Student: The target is a four helix bundle protein from Chloroflexota, with this sequence: MAGEKAKNYRDLIVWQSGIQLVKDVYILTGKFTDHEKFGLANQLRRAAVSIPSNIAEGQARGNGGDFRRFLLMAIGSLAEVDTQLVLAVELGYLEPAHAASLDPQITELRMKLYALIKSLPQRV

The starting nanobody is: QLQLVESGGGLVQAGGSMRLSCAASGSISGYLMGWHRQAPGKQRELVAAIFGGDAFYDDSVKGRFTISRDNTKNTVYLQMNSLKVEDTAVYYCARKSLYDPSKEYWGQGTQVTVSS

This is the structural model for those sequences.
């Protein structure tokens, strides 16, 4: 953003939002029906954890090219979360309304990740 | 402190159109600007955002709403077409931040009510 720069990844709103999304995914997957929750629930949790992890790793590497690459990977993990929530509903593990409760967070995080990527200097 | 003032809201029949404006007291050039909405009892949700020449829309409004801005007037617009009852909400303008939540600025909101 114009004139703004993070000193470390914990200051990034996208990292903070990613942490919150992980917390909410853990709560939500705890509500999965007992028979199948461990397989898909574990995959969903892994995808969610990857989001703030990739953001942190990209920033910590200290160059814009790596940061852009890791932010793109975070966007991929966010798409995984979105997809696996749809799957959880389609397989009957999760009520549609519970999955939909994450839609505002996912939409805003996706938008901010793209905006952050666009704000980075071009790689030479 | 940056101030954002929304206008243009009101009552409109379903299928109608409405244009919201957001006047900023300072520069919006180079910033991520957004429109959010909050219906009673629901979470505030992003409707549209604009950064540089790129616009982003929530799926529920894609094809119906258009965000734009005039950097010389420090103003952001939301053109809302084909309005549905489900679009009824208080609409908020924001200058969003990627780095510090305390640097996000929000307007007071303008009510949009869509009647059937």
């Amino acid at each position: 953003m114009a004139g703004e720069k993070a000193k470390n990844y914990r200051d990034l709103i996208v990292w903070q939002s990613g942490i919150q999304l992980v917390k909410d995914v853990y709560i939500l997957t705890g509500k999965f029906t007992d028979h199948e929750k461990f397989g898909l629930a574990n995959q969903l949790r892994r995808a969610a954890v990857s989001i703030p992890s990739n953001i942190a790793e990209g920033q910590a590497r200290g160059n814009g090219g790596d940061f852009r690459r890791f932010l793109l990977m975070a966007i991929g993990s966010l798409a995984e979360v979105d997809t696996q929530l749809v799957l959880a509903v389609e397989l009957g593990y999760l009520e549609p309304a519970h999955a939909a409760s994450l839609d505002p967070q996912i939409t805003e995080l996706r938008m901010k990740l793209y905006a952050l990527i666009k704000s980075l200097p071009q790689r030479v | 402190q940056l101030q954002l003032v929304e206008s243009g809201g009101g009552l409109v029949q379903a299928g109608g159109s409405m244009r919201l404006s957001c006047a900023a007291s300072g520069s919006i050039s180079g910033y991520l600007m957004g429109w959010h909405r909050q219906a009673p009892g629901k979470q505030r949700e992003l409707v549209a955002a604009i950064f540089g020449g790129d616009a982003f829309y929530d799926d529920s409004v894609k094809g119906r709403f258009t965000i734009s801005r005039d950097n010389t007037k420090n103003t952001v617009y939301l053109q809302m077409n084909s309005l549905k009852v489900e679009d009824t909400a208080v609409y908020y303008c924001a200058r969003k931040s990627l780095y510090d939540p305390s640097k996000e600025y929000w307007g007071q909101g303008t009510q949009v009510t869509v009647s059937s």

All structures and binding outcomes here are computed, and none is measured.

What do Y to W at position 99 and P to A at 101 do to binding? In the binder's CDR3, Y99 touches target M1, A6 and L12, and P101 touches target I13.

Tutor: They greatly enhance predicted binding, and this design becomes the current lead. W99 lies against target K5, A6, L12, F67, L116 and L120. A101 keeps I13 and forms a backbone hydrogen bond with target D11, though binder L98 loses one with I13. The larger ring probably fills a hydrophobic patch, and alanine has the backbone NH that proline lacks, but their contributions cannot be separated.

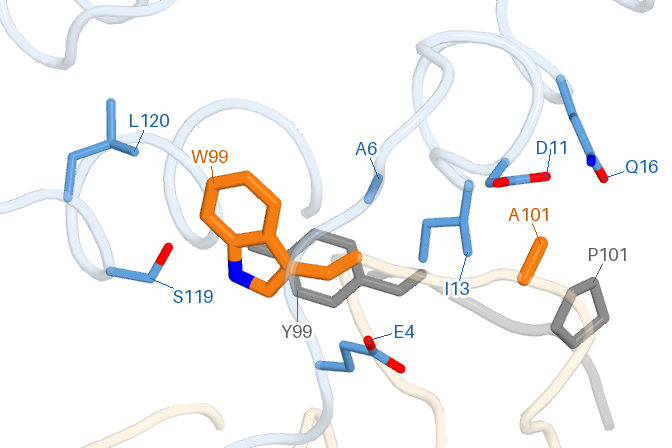
Y to W at 99 and P to A at 101 near target D11, I13 and L120, with old side chains gray, new ones orange and target residues blue. The close-ups each come from a single predicted structure, whose polar contacts are dashed; the text goes by what most predictions agree on, which may be fewer bonds.

Student: Is it favourable to combine F to K at 51, K to L at 96 and S to N at 97? F51 rests on target A115, K118 and S119, K96 pairs with target E108 near K112, and S97 grazes target I13.

Tutor: No, it is predicted to be very unfavourable, and no reliable pose emerges. Lysine beside target K118 and the loss of a salt bridge could both hurt.

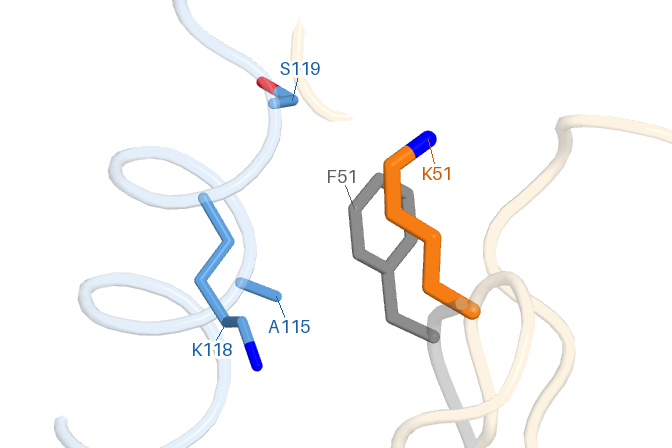
F to K at 51, with target A115, K118 and S119.

Student: Would a design with F to L at both 51 and 56 bind better or worse? In CDR2, F51 covers that same patch and F56 sits on target M111.

Tutor: Far worse in the prediction, with no dependable placement. Leucine is still hydrophobic, so this helix may need the breadth of a ring at one or both positions.

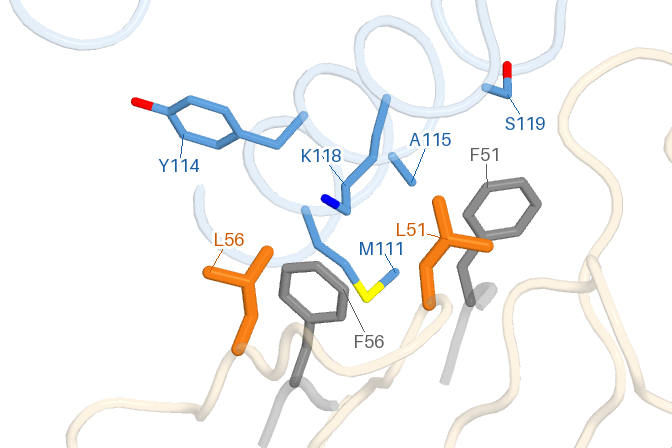
F to L at 51 and 56, with target M111, Y114, A115, K118 and S119.

Student: Explain the effect of G to L at 30, in CDR1, with G to W at 53, in CDR2. These glycines only brush target A2 and K118, respectively.

Tutor: The pair impairs modelled binding. Neither new side chain finds a lasting contact, so the design may give up glycine's backbone freedom for nothing in return.

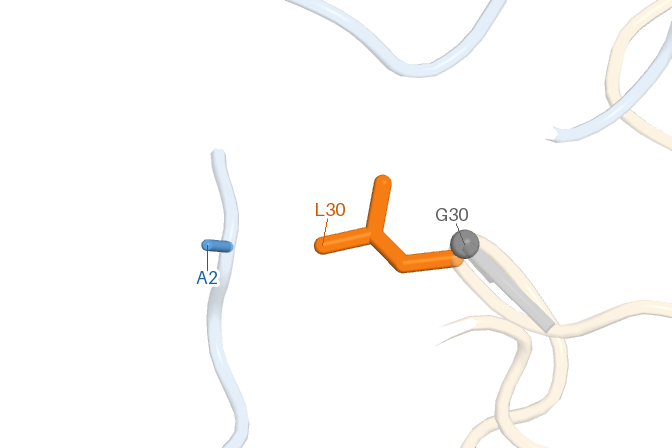
G to L at 30, with target A2.

Student: Is F to M at 56 favourable alone, replacing the ring on target M111?

Tutor: No, it is computed to be strongly unfavourable. M56 still touches M111, but binder A49 no longer does. A flexible chain seems to support this patch less well than a flat, rigid ring.

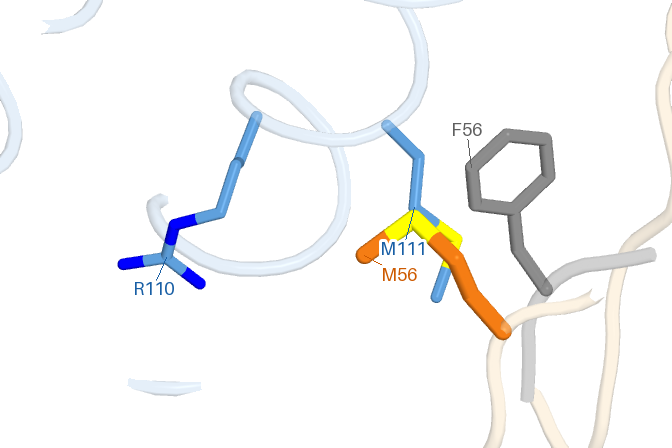
F to M at 56, with target R110 and M111.

Student: Suppose I order S to D at 97, where the CDR3 serine just reaches target I13. Should I expect better or worse binding than the current lead?

Tutor: Better; predicted binding improves, and D97 is carried forward. It still hardly touches I13, but binder W99 gains a hydrogen bond to target S119. The benefit may be indirect, through the shape of the loop.

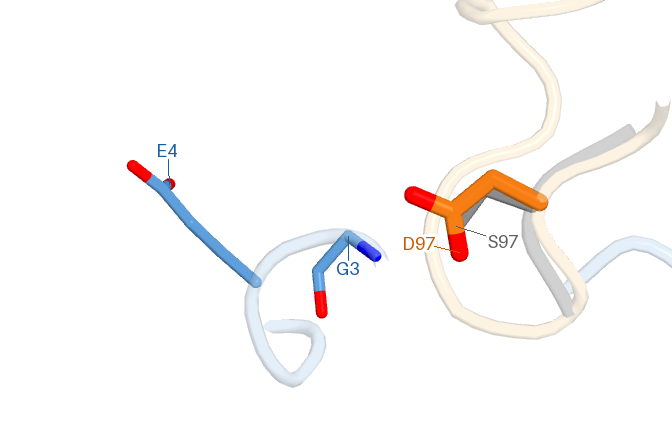
S to D at 97, with target G3 and E4.

Student: What happens with Y to L at 31 and D to K at 54? Y31 has no stable contact, while D54 makes a salt bridge with target K118.

Tutor: Predicted binding is severely impaired, and the pose is uncertain. Turning an attraction to K118 into repulsion is a likely cause, although the mutation at 31 may contribute.

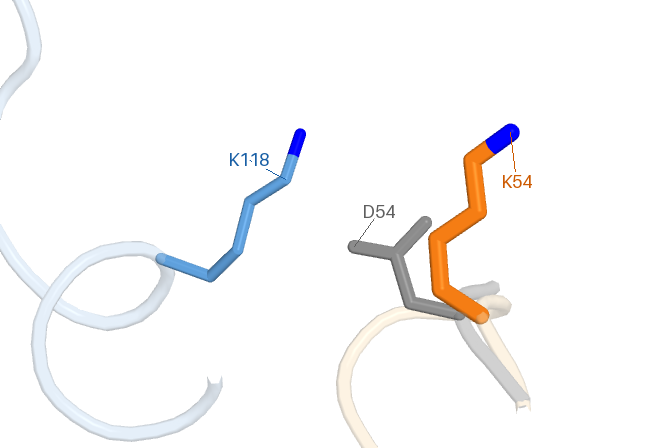
D to K at 54 beside target K118, with the variant laid onto the earlier design's pose.

Student: Could you say whether K to Y at 103 is favourable? This CDR3 lysine has no consistent partner on the target.

Tutor: It is predicted to be highly unfavourable, with no convincing complex. The contacts do not explain why.

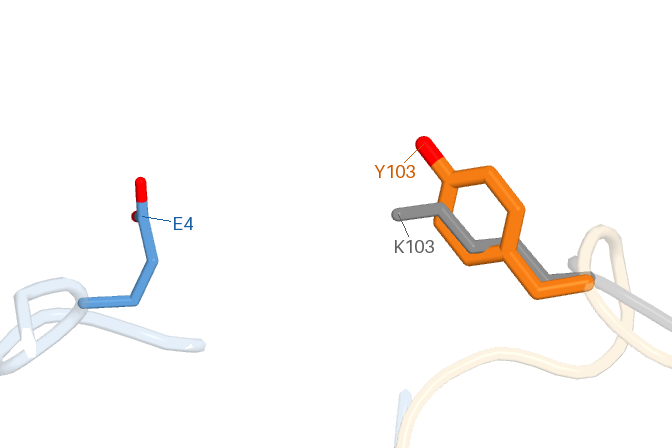
K to Y at 103, with target E4.

Student: Is D to Y at 97 better or worse, given that the aspartate only skims target I13?

Tutor: Much worse; computed binding drops and the binder has no settled position. Since serine and aspartate both fit, a bulky ring may disturb the loop that presents W99.

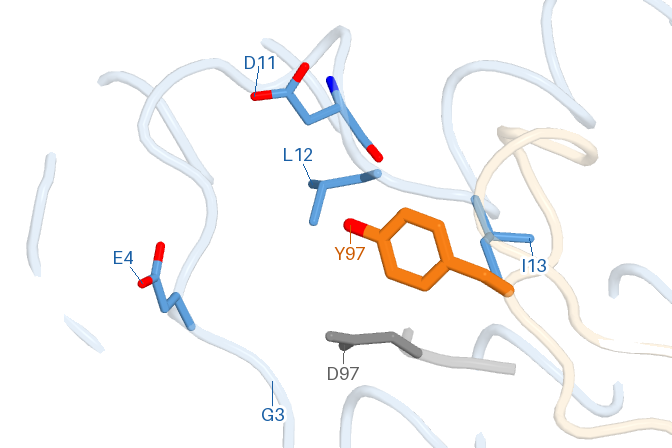
D to Y at 97 near target D11, L12 and I13, with the variant laid onto the earlier design's pose.

Student: What do L to G at 32, K to D at 96 and A to Y at 101 do together? L32 touches target M111, K96 touches I13 and pairs with E108, and A101 meets target D11 and I13.

Tutor: They sharply impair predicted binding, leaving no trustworthy pose. Glycine removes packing, aspartate may repel E108, and tyrosine may crowd the backbone hydrogen bond; any of these could matter.

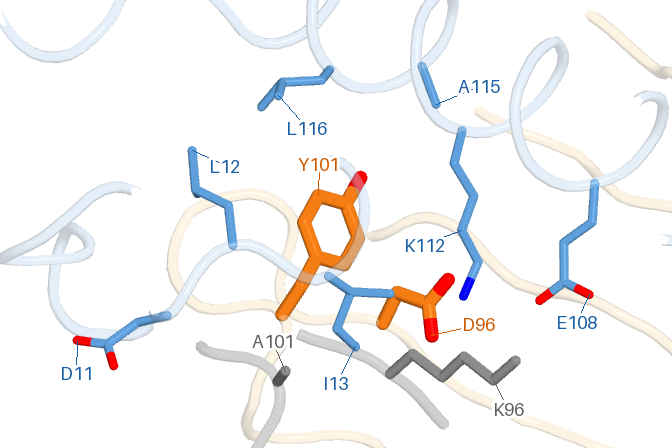
A to Y at 101 and K to D at 96, with target D11, I13, E108 and K112.

Student: Is L to Y at 32 favourable alongside F to V at 56 and A to N at 101? L32 and F56 share target M111, while A101 lies against target D11 and I13.

Tutor: No, the prediction is very unfavourable and gives no clear arrangement. Losing the ring at 56 is a plausible cause, given the methionine result, but the other mutations are not cleared.

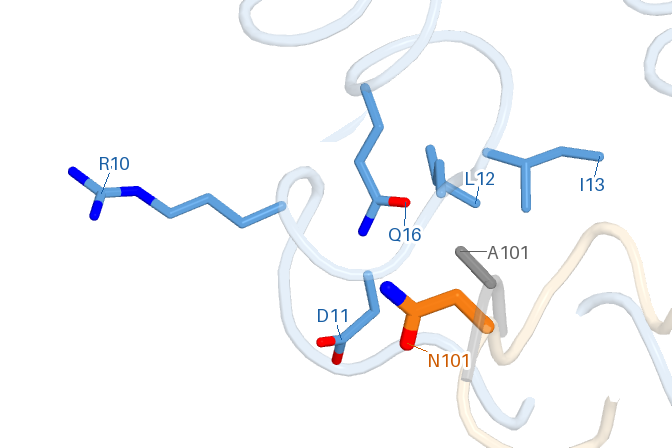
A to N at 101, with target D11, L12 and I13.

Student: How does F to E at 51 with L to F at 98 compare with the current lead? F51 contacts target A115, K118 and S119, and L98 contacts target A115 and L116.

Tutor: Expected binding is far worse, without a credible pose. Glutamate could in principle pair with K118, but it sacrifices hydrophobic surface, and phenylalanine may be too large for the space at 98.

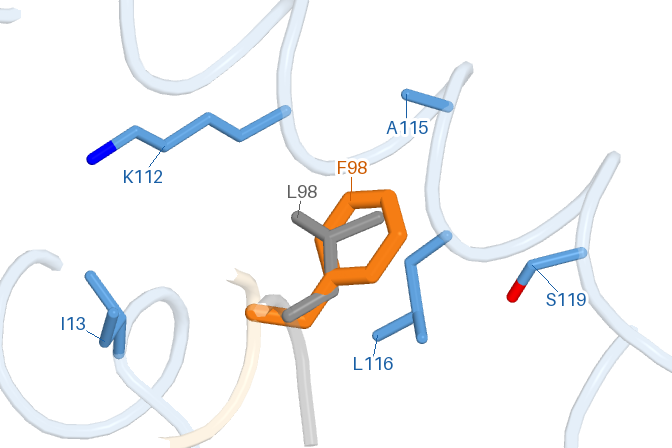
L to F at 98, with target K112, A115 and L116.

Student: Explain what G to K at 30, Y to F at 31 and K to E at 96 do. The first two have no steady partners; K96 touches target I13 and pairs with E108, close to the like charge of K112.

Tutor: They enhance predicted binding, and all three enter the current lead. E96 keeps I13 and now forms a salt bridge with K112, although it sits near E108. K30 and F31 make no lasting contact. Elsewhere, binder Q43 bonds to the backbone of target S101, F56 reaches A115 and D58 reaches T107, while binder L32 and A49 leave M111 and F51 leaves A115. The exchange of charge partners may drive the gain, but it is not isolated.

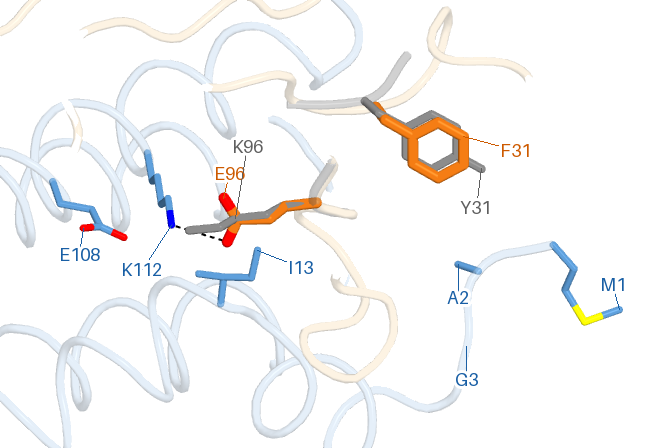
K to E at 96 and Y to F at 31, with target A2, I13, E108 and K112.

Student: Are D to Y at 58 and D to N at 100 favourable? D58 rests on target T107, and D100 sits near the like charge of target D11.

Tutor: No, they are modelled as unfavourable. Y58 keeps T107 and N100 only brushes D11. Binder Q43 loses its hydrogen bond, but other contacts appear, including a salt bridge from D54 to target K118, so the contacts give no clear explanation.

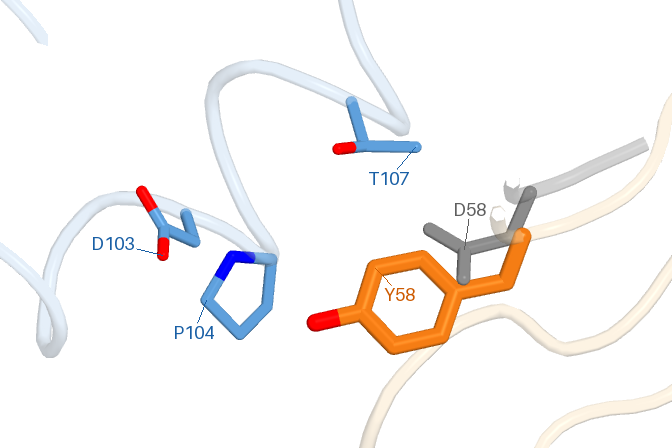
D to Y at 58, with target D103, P104 and T107.

Student: Would Y to L at 57 with D to G at 100 be a better or worse design to order? Y57 scarcely reaches target M111, and D100 neighbours target D11.

Tutor: Far worse for predicted binding, with the pose unresolved. Glycine may loosen CDR3, or the tyrosine may help support CDR2.

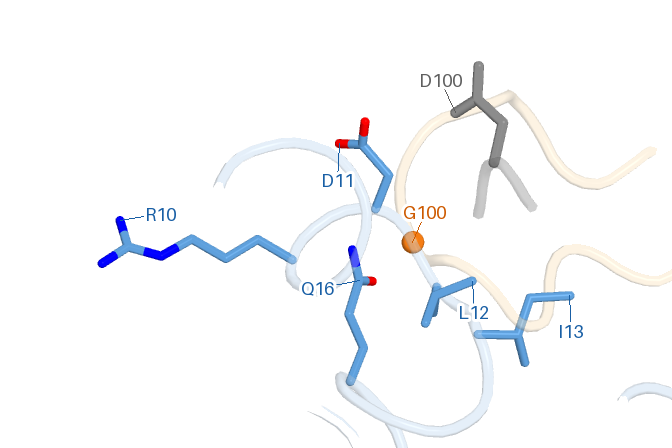
D to G at 100 near target R10, D11 and I13, with the variant laid onto the earlier design's pose.

Student: What does E to L at 96 do alone? The glutamate touches target I13 and pairs with K112 near E108.

Tutor: It greatly impairs computed binding. L96 keeps I13 but cannot form a salt bridge, and binder L32 loses contact with target K112. Lysine and glutamate each find an opposite charge from here, which suggests that the position needs a long, charged side chain.

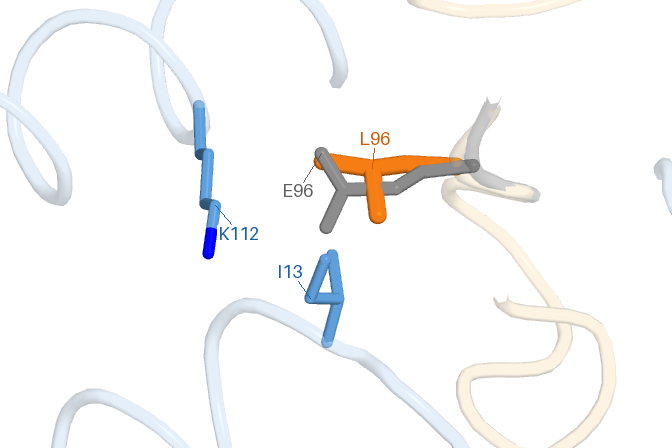
E to L at 96, with target I13 and K112.

Student: Is it favourable to combine Y to W at 57, L to E at 98 and D to S at 100? Y57 grazes target M111, L98 lies on A115 and L116, and D100 is near target D11.

Tutor: No, it is predicted to be unfavourable. W57 and S100 touch the target only lightly, and E98 holds no stable contact. Binder W99 gains target A115 and a backbone hydrogen bond with I13, but loses L12 and F67. A charge at 98 probably suits this hydrophobic surface poorly, though it is not the only mutation.

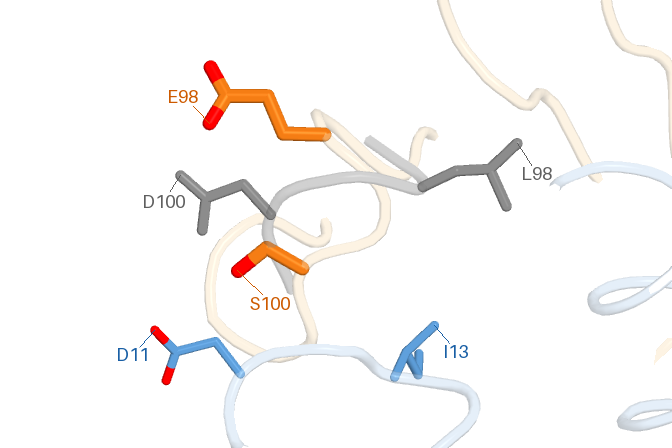
L to E at 98 and D to S at 100 near target D11 and I13, with the old binder laid onto the new pose.

Student: Which design ranks best overall?

Tutor: The one carrying K30, F31, E96, D97, W99 and A101. It is predicted to bind far better than the start, with a confidently modelled interface.

Its sequence is: QLQLVESGGGLVQAGGSMRLSCAASGSISKFLMGWHRQAPGKQRELVAAIFGGDAFYDDSVKGRFTISRDNTKNTVYLQMNSLKVEDTAVYYCAREDLWDASKEYWGQGTQVTVSS

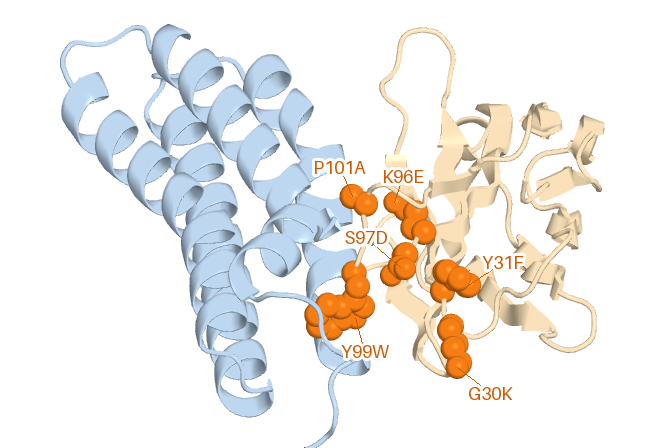
The whole final complex, with the target pale blue, the binder pale orange and side chains that differ from the start as orange spheres.

Student: What does this target want from a binder?

Tutor: The predictions favour hydrophobic cover for its helices. In CDR3, that means a large aromatic at 99 against target L12, F67, L116 and L120, and leucine at 98 against A115 and L116. In CDR2, it means phenylalanine at 56 on target M111, Y114 and A115, and probably another at 51 by S119. Framework residues Q43, E45 and L46 extend the interface along that helix.

Around this core, they favour a long, charged residue at 96, with glutamate facing target K112 in the best design, and aspartate at 54 near K118. Aspartate also suits 97, and a small residue at 101 appears to allow the backbone bond to target D11.

They argue against methionine at 56, leucine at 96 and tyrosine at 97 or 103. Less certainly, because those mutations come in groups, they also discourage replacing F51, D54, L98 or D100. Even a position with little target contact can be costly to change.